# Nanobody variants against SH3 domain-binding glutamic acid-rich-like protein

The binder, a 116-residue nanobody, covered a mostly helical surface of SH3 domain-binding glutamic acid-rich-like protein. That surface ran from a pair of lysines, across an exposed methionine, to an acidic patch where a helix lay beside a strand.

Target sequence: MSEIRVYYSSVSGCLKTKKQQQHILMVLDGRKIVHTDVDVTQDPENKDKMRRIACNDAALPPQICNGDQYCGDYEGFLNAVEEEKLTEFLKL

Starting binder sequence: QLQLVESGGGLVQAGGSLRLSCTASGSVDGMGWFRQGPGKEREFVAYIFVDDDEPYYADSVKGRFTISRDNAKNTLYLQMNSLKSEDTAVYYCAALNFSVSTRPVWGKGTRVTVSS

Backbone model:
């Protein structure tokens, strides 16, 4: 079973981040792709896990993974949607 | 609880125009349009964040479709110009309110048929 997770921030400090997160979540739900949404502001461990999976100590939401595998950030997501390779991007 | 009501679908000839509307019954942070053509998966068309005028568009509709909102009426619009047969689909309105859920609410859809 896939373990797709979207790391996001529920506390808005940046309009860019809000728009990117909503775009990802709408597309995943619209494509009926099962996923779990993880709020990095509810528990510091959520942000730490996001950064470990991304192998990037400065990573910011949104970030997408499948289990222990990093899928990418918004730029990667957008490219995958435009190339019609979303399933491959999500490692499904 | 949040409800979305679409309207404006219909039959139109290629090259024609059509305007879709979607009214939300409650507070939203962002709204968008998706579509599902015959034998295809539901695909993204356009999205607009309520506090911002920089919408996102799918490449296939850029320059032809315009998404907009009337915030006072809580209504989303999609102006579709230069319609092509591949635009034939059921068009779905979606809305998201992060204070309630990270999962969007979907409308029932409105059918657009573009005849050649």

Residues are numbered sequentially along each chain, without an antibody numbering scheme. All structures and binding outcomes were computed, and none was measured. In each round, a script edited the parent sequence, meaning the best design up to that point.

## Round 1: F98Y

The binder's Phe98 rested against the target's Tyr8, Gln22 and Leu25. Swapping in F98Y gave a weaker predicted binder, and the edit was dropped. Tyr98 hydrogen-bonded to target Gln21 and the Gln22 backbone but left Tyr8. The new bonds probably did not repay the cost of bringing a hydroxyl into this partly greasy site.

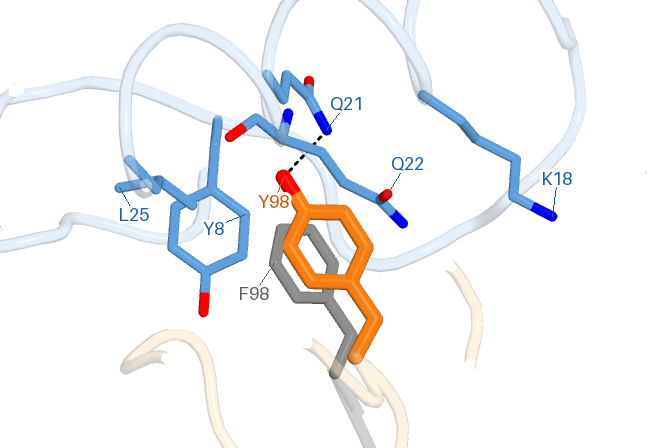
F98Y, with the old side chain in gray, the new one in orange, and target Tyr8, Gln21, Gln22 and Leu25 among the residues in blue. Here and below, any dashes link polar atoms that lie close in one sampled model; some don't hold up in repeat predictions, and the text doesn't count them.

## Round 2: G30L

The binder's Gly30 only grazed target Gln22 and Met26. What followed from G30L was enhanced predicted binding, and the variant became the parent sequence. Leu30 settled against both residues, probably filling space that glycine had left empty.

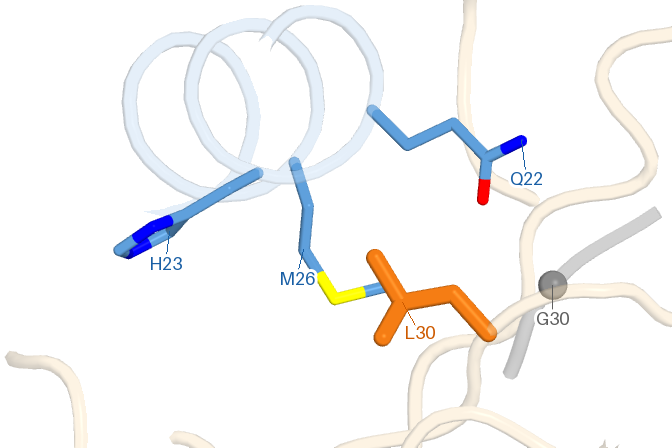
G30L beside target Gln22, His23 and Met26.

## Round 3: T102M and R103H

The binder's Thr102 touched target Tyr8 and Leu25 and hydrogen-bonded to Asp37. Its neighbor Arg103 formed salt bridges with target Asp29 and Asp37 and a hydrogen bond to the His35 backbone. With T102M and R103H, the binder was predicted to bind far less tightly, and both were discarded. Neither new side chain could be placed reliably, so the cause remained open.

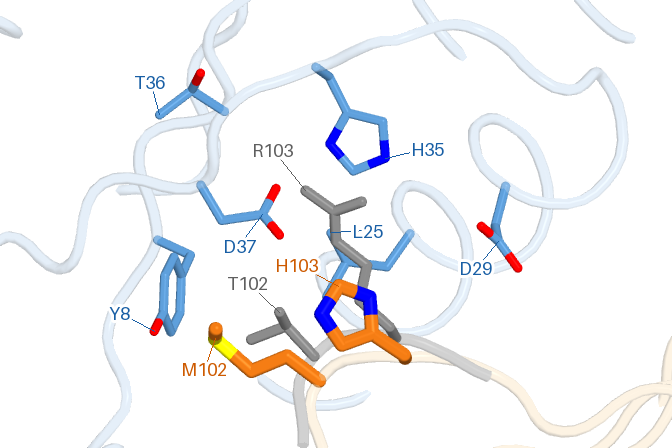
T102M and R103H near target Tyr8, Leu25, Asp29, His35 and Asp37.

## Round 4: F49Y and A94I

The binder's Phe49 lay against target Lys19 and Gln22, while its Ala94 just reached Met26. The computed effect of F49Y with A94I was much weaker binding, so the parent sequence stood. Tyr49 kept only Lys19, Ile94 pressed on Met26, and binder Leu30 lost both its partners. Crowding around Met26 was plausible, but neither edit was tested alone.

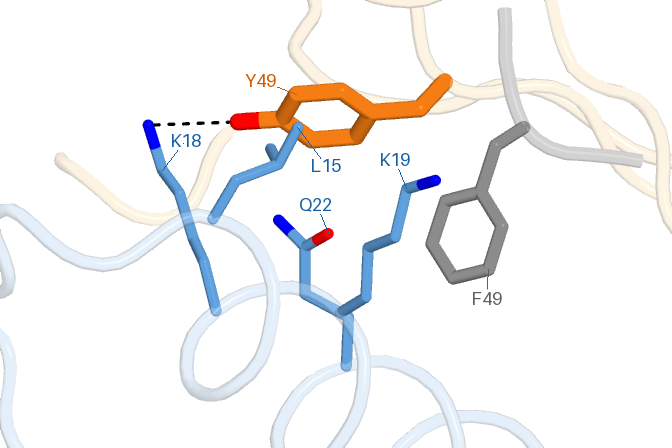
F49Y with target Leu15, Lys18, Lys19 and Gln22.

## Round 5: F49D and T102W

These edits replaced the binder's Phe49, next to target Lys19 and Gln22, and its Thr102, next to target Tyr8, Leu25 and Asp37. Together, F49D and T102W pushed predicted binding sharply downward and were set aside. The modelled arrangement was too uncertain to show whether the new charge or the new bulk was responsible.

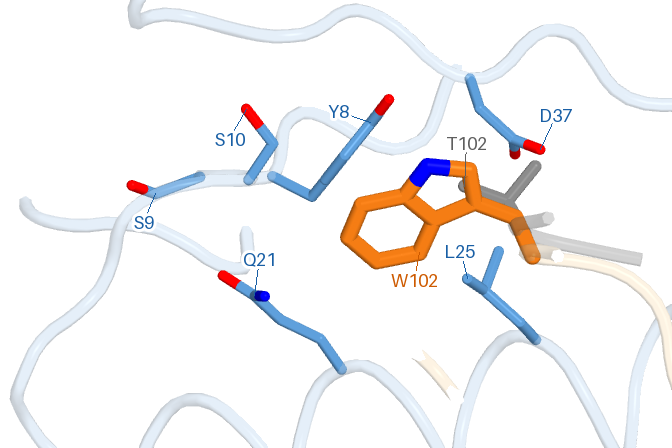
T102W among target Tyr8, Gln21, Leu25 and Asp37.

## Round 6: F98E and T102I

The binder's Phe98 and Thr102 shared target Tyr8 and Leu25, and also reached Gln22 and Asp37, respectively. When F98E and T102I were applied, binding was expected to weaken greatly, and neither was kept. Glu98 lay against target Lys18 and Gln22, while Ile102 touched Tyr8 and Asp37 without a hydrogen bond. Both had left Leu25, suggesting a costly loss of hydrophobic packing.

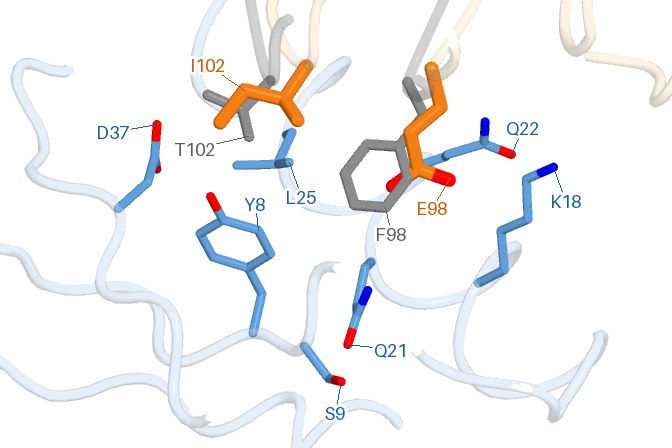
F98E and T102I with target Tyr8, Lys18, Gln22, Leu25 and Asp37.

## Round 7: R103L

The binder's Arg103 bridged target Asp29 and Asp37 and also held His35. Swapping in R103L left a far weaker predicted binder, which was rejected. Leu103 merely brushed target Asp29. The likely reason was that a short, neutral side chain could not answer the acidic patch, and salt bridges gained at the target's lysines did not compensate.

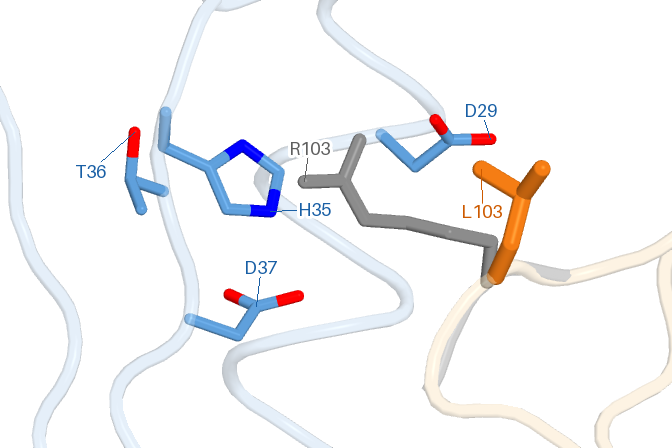
R103L facing target Asp29, His35, Thr36 and Asp37.

## Round 8: Y47M and F98M

The binder's Tyr47 hydrogen-bonded to target His23, and its Phe98 sat on target Tyr8, Gln22 and Leu25. The binder was changed by Y47M and F98M, predicted binding improved, and both entered the parent sequence. Met47 touched His23 without the hydrogen bond, while Met98 kept the ring's partners and added Gln21. Flexible nonpolar chains may have fitted better, though this round could not divide the credit.

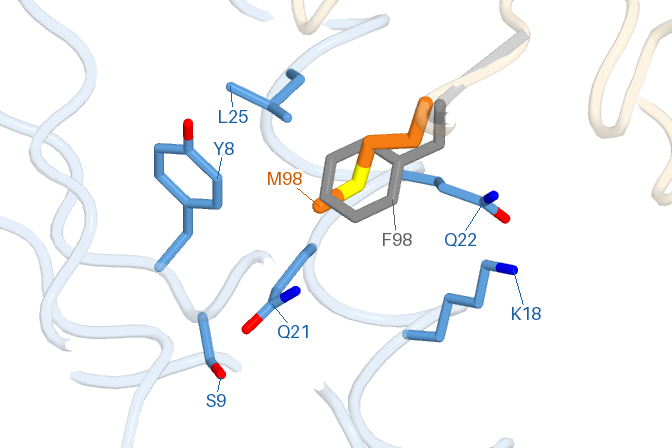
F98M near target Tyr8, Gln21, Gln22 and Leu25.

## Round 9: G32Y and R103K

The binder's Gly32 scarcely met target Met26, and its Arg103 engaged target Asp29, His35 and Asp37. With G32Y and R103K, the modelled binder appeared to bind far less tightly, so the pair was dropped. No dependable pose emerged. Lysine preserves charge but lacks arginine's forked hydrogen-bonding tip, and tyrosine adds considerable bulk, so either might have contributed.

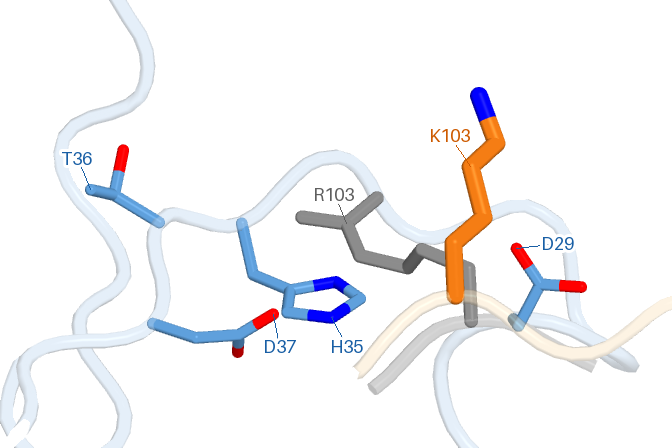
R103K opposite target Asp29, His35, Thr36 and Asp37.

## Round 10: D29Y

The binder's own Asp29 hydrogen-bonded to target Gln22. The predicted effect of D29Y was weaker binding, and aspartate stayed. Tyr29 leaned on target Lys19 instead, while binder Met98 lost target Tyr8 and Gln21. The ring's new contact apparently did not offset the lost bond and disturbed packing.

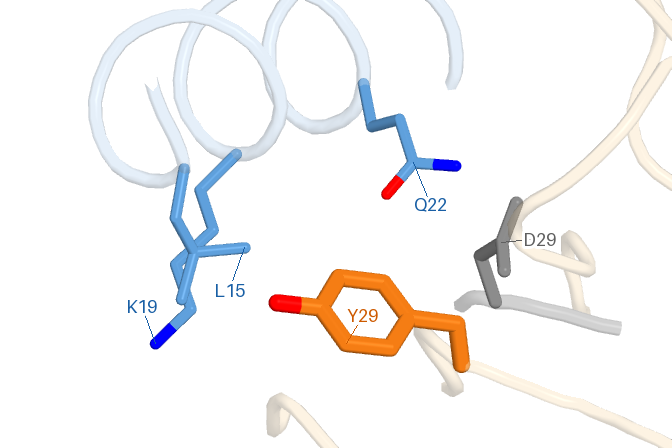
D29Y beside target Leu15, Lys19 and Gln22.

## Round 11: M98F

The binder's Met98 contacted target Tyr8, Gln21, Gln22 and Leu25. M98F moved predicted binding essentially nowhere, and the parent sequence kept methionine. Phe98 retained every partner except Gln21. Since either nonpolar residue served here, the gain in round 8 probably came from Y47M.

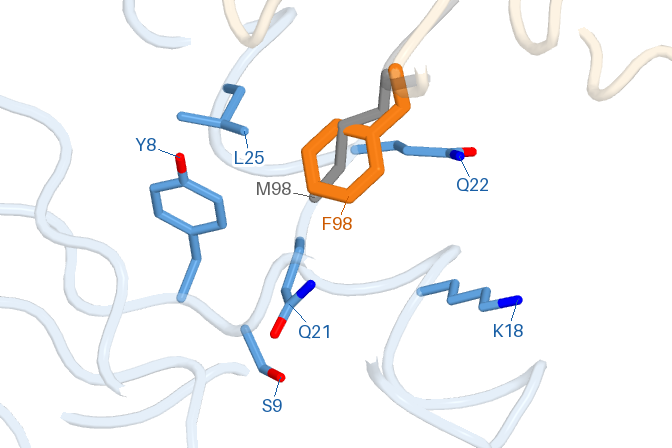
M98F with target Tyr8, Gln21, Gln22 and Leu25.

## Round 12: D51W

The binder's Asp51 formed a salt bridge with target Lys19. When D51W was applied, binding was expected to persist about unchanged, and the edit was not adopted. Trp51 spread over target Leu15, Lys18 and Lys19. Lysines have long hydrocarbon stems, so packing against them may have replaced the lost charge pairing.

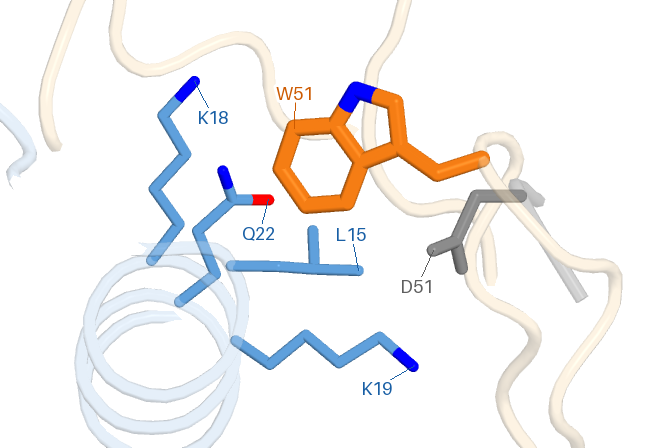
D51W near target Leu15, Lys18, Lys19 and Gln22.

## Round 13: M98Y

The binder's Met98 again started against target Tyr8, Gln21, Gln22 and Leu25. With M98Y swapped in, the binder ended up weaker in the prediction, so methionine remained. Tyr98 touched Tyr8, Gln22 and Leu25, just as phenylalanine had. That pointed, as in round 1, to the hydroxyl as the likely burden.

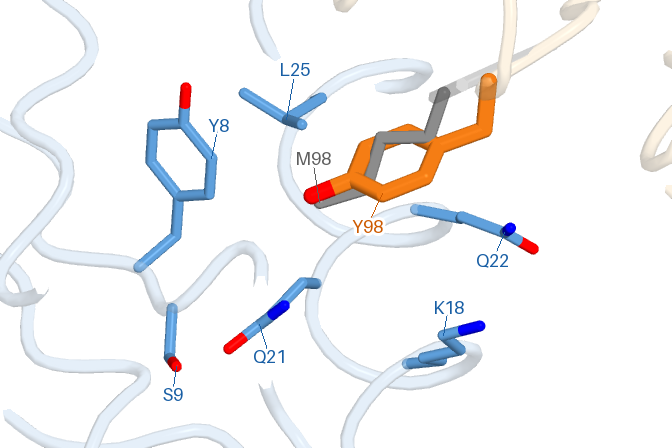
M98Y among target Tyr8, Gln21, Gln22 and Leu25.

## Round 14: A94F

By now the binder's Ala94 sat against target Met26. What followed from A94F was a large impairment of predicted binding, and it was discarded. Phe94 still met Met26, but binder Asp51 lost its salt bridge, and binder Leu96 and Met98 lost target Gln22 and Tyr8, respectively. The ring probably needed more room than the site offered.

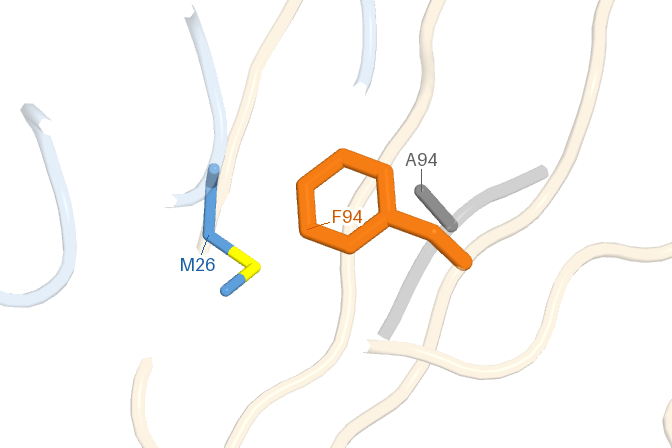
A94F next to target Met26.

## Round 15: L30H

The binder's Leu30 covered target Gln22 and Met26. With L30H, the binder was predicted to hold the target much less tightly, and leucine stayed. His30 reached the same residues, while binder Arg42 lost its hold on target Gly30 and Lys32. A flat, polar ring was presumably a poorer partner for methionine than leucine was.

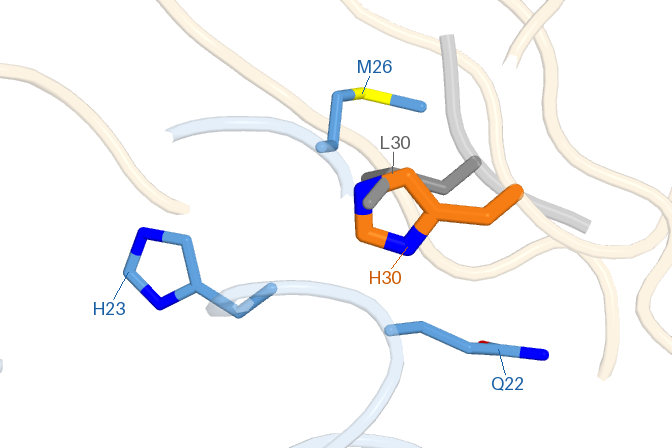
L30H with target Gln22, His23 and Met26.

## Round 16: Y56H

The binder's Tyr56 leaned on target His23. The computed effect of Y56H was binding neither clearly stronger nor weaker, and the parent sequence stood. His56 made no lasting contact with the target, suggesting that this position contributed little.

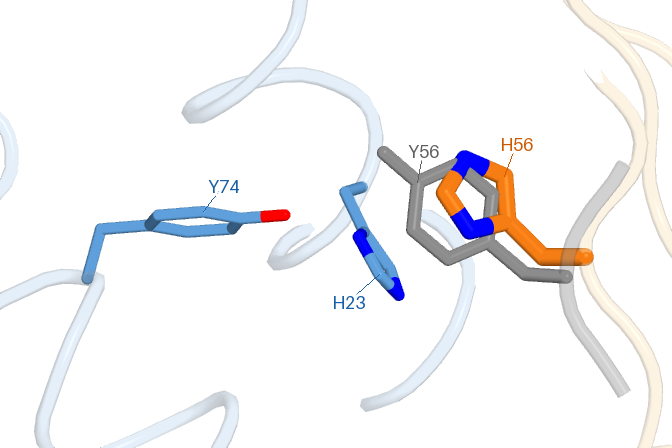
Y56H shown with target His23 and Tyr74.

## Round 17: T102I

The binder's Thr102 touched target Tyr8 and Leu25 and hydrogen-bonded to Asp37. T102I left predicted binding basically where it was and was not carried forward. Ile102 touched Tyr8 and Asp37, while binder Arg103 lost His35 and Asp37 but kept its bridge to target Asp29, which may have sufficed. This made F98E the likelier cause of the drop in round 6, although the parent sequence had since changed.

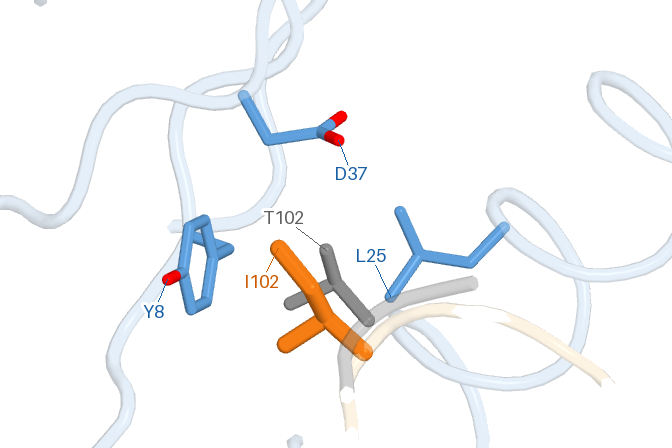
T102I beside target Tyr8, Leu25 and Asp37.

## Round 18: D29S and G32F

The binder's Asp29 hydrogen-bonded to target Gln22, and its Gly32 lay just within reach of target Met26. When D29S and G32F were applied, binding was expected to weaken severely, and both were rejected. Ser29 found no stable partner, while Phe32 met Met26 and binder Leu30 lost it. The ring may have displaced the leucine, though the missing hydrogen bond could also have mattered.

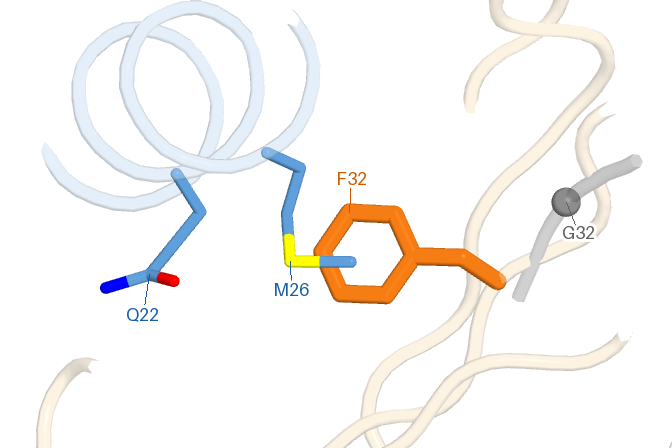
G32F near target Gln22 and Met26.

## Round 19: P55T

The binder's Pro55 had no consistent contact with the target. Swapping in P55T produced a stronger predicted binder, which became the parent sequence. Thr55 made no steady contact either, but binder Asp51 and Tyr56 gained packing against target Lys19 and Leu78, respectively. Removing proline may have let the backbone adjust, though the contacts did not establish this.

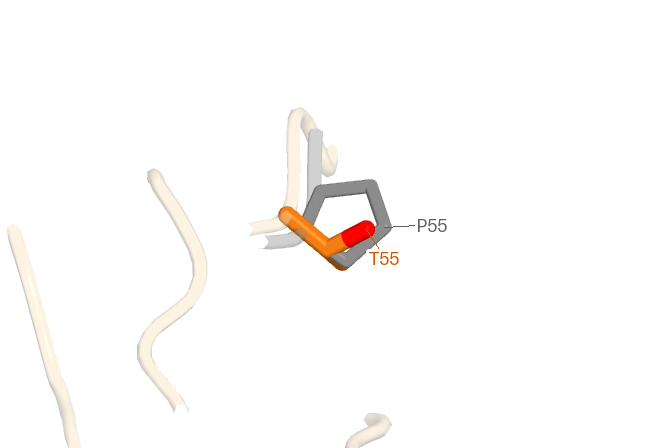
P55T, with no target residue close enough to be drawn.

## The best design and what this target wants

The best design of the series carried G30L, Y47M, P55T and F98M, and its predicted binding ranked far above that of the start. Its interface was modelled with confidence.

Final binder sequence: QLQLVESGGGLVQAGGSLRLSCTASGSVDLMGWFRQGPGKEREFVAMIFVDDDETYYADSVKGRFTISRDNAKNTLYLQMNSLKSEDTAVYYCAALNMSVSTRPVWGKGTRVTVSS

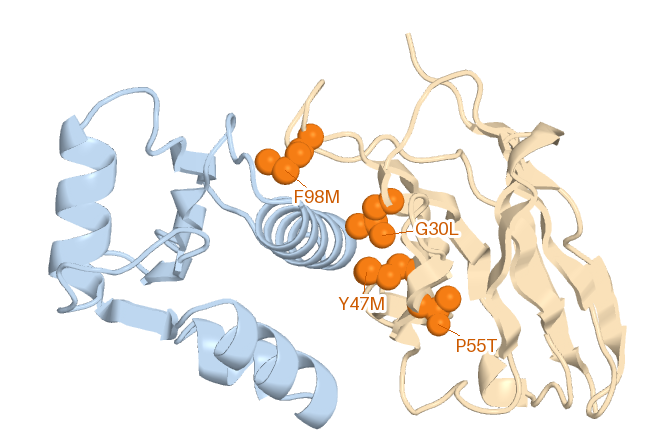
The whole final complex, with the target in pale blue, the binder in pale orange, and side chains that differ from the start as orange spheres.

The predictions favored a close nonpolar fit around target Met26, supplied by binder Leu30, Phe34, Met47, Ala94 and Pro104. Leucine at binder position 30 outranked both glycine and histidine. Positions 32 and 94 seemed best left small, since every variant enlarging them fared far worse, although only A94F was tested alone.

At the target's acidic patch, the predictions favored binder Arg103, paired with target Asp29 and Asp37. Next to it, binder position 102 accepted threonine or isoleucine. Position 98, over target Tyr8 and Gln22, did best with methionine or phenylalanine.

Toward target Lys18 and Lys19, the favored design presented binder Asp29, Asp51, Asp52 and Glu54, although tryptophan served about as well at 51. Threonine outranked proline at 55, and position 56 tolerated histidine. The predictions argued against removing the positive charge at binder position 103, placing tyrosine at 29, putting a polar side chain at 30 or 98, and crowding the target's Met26.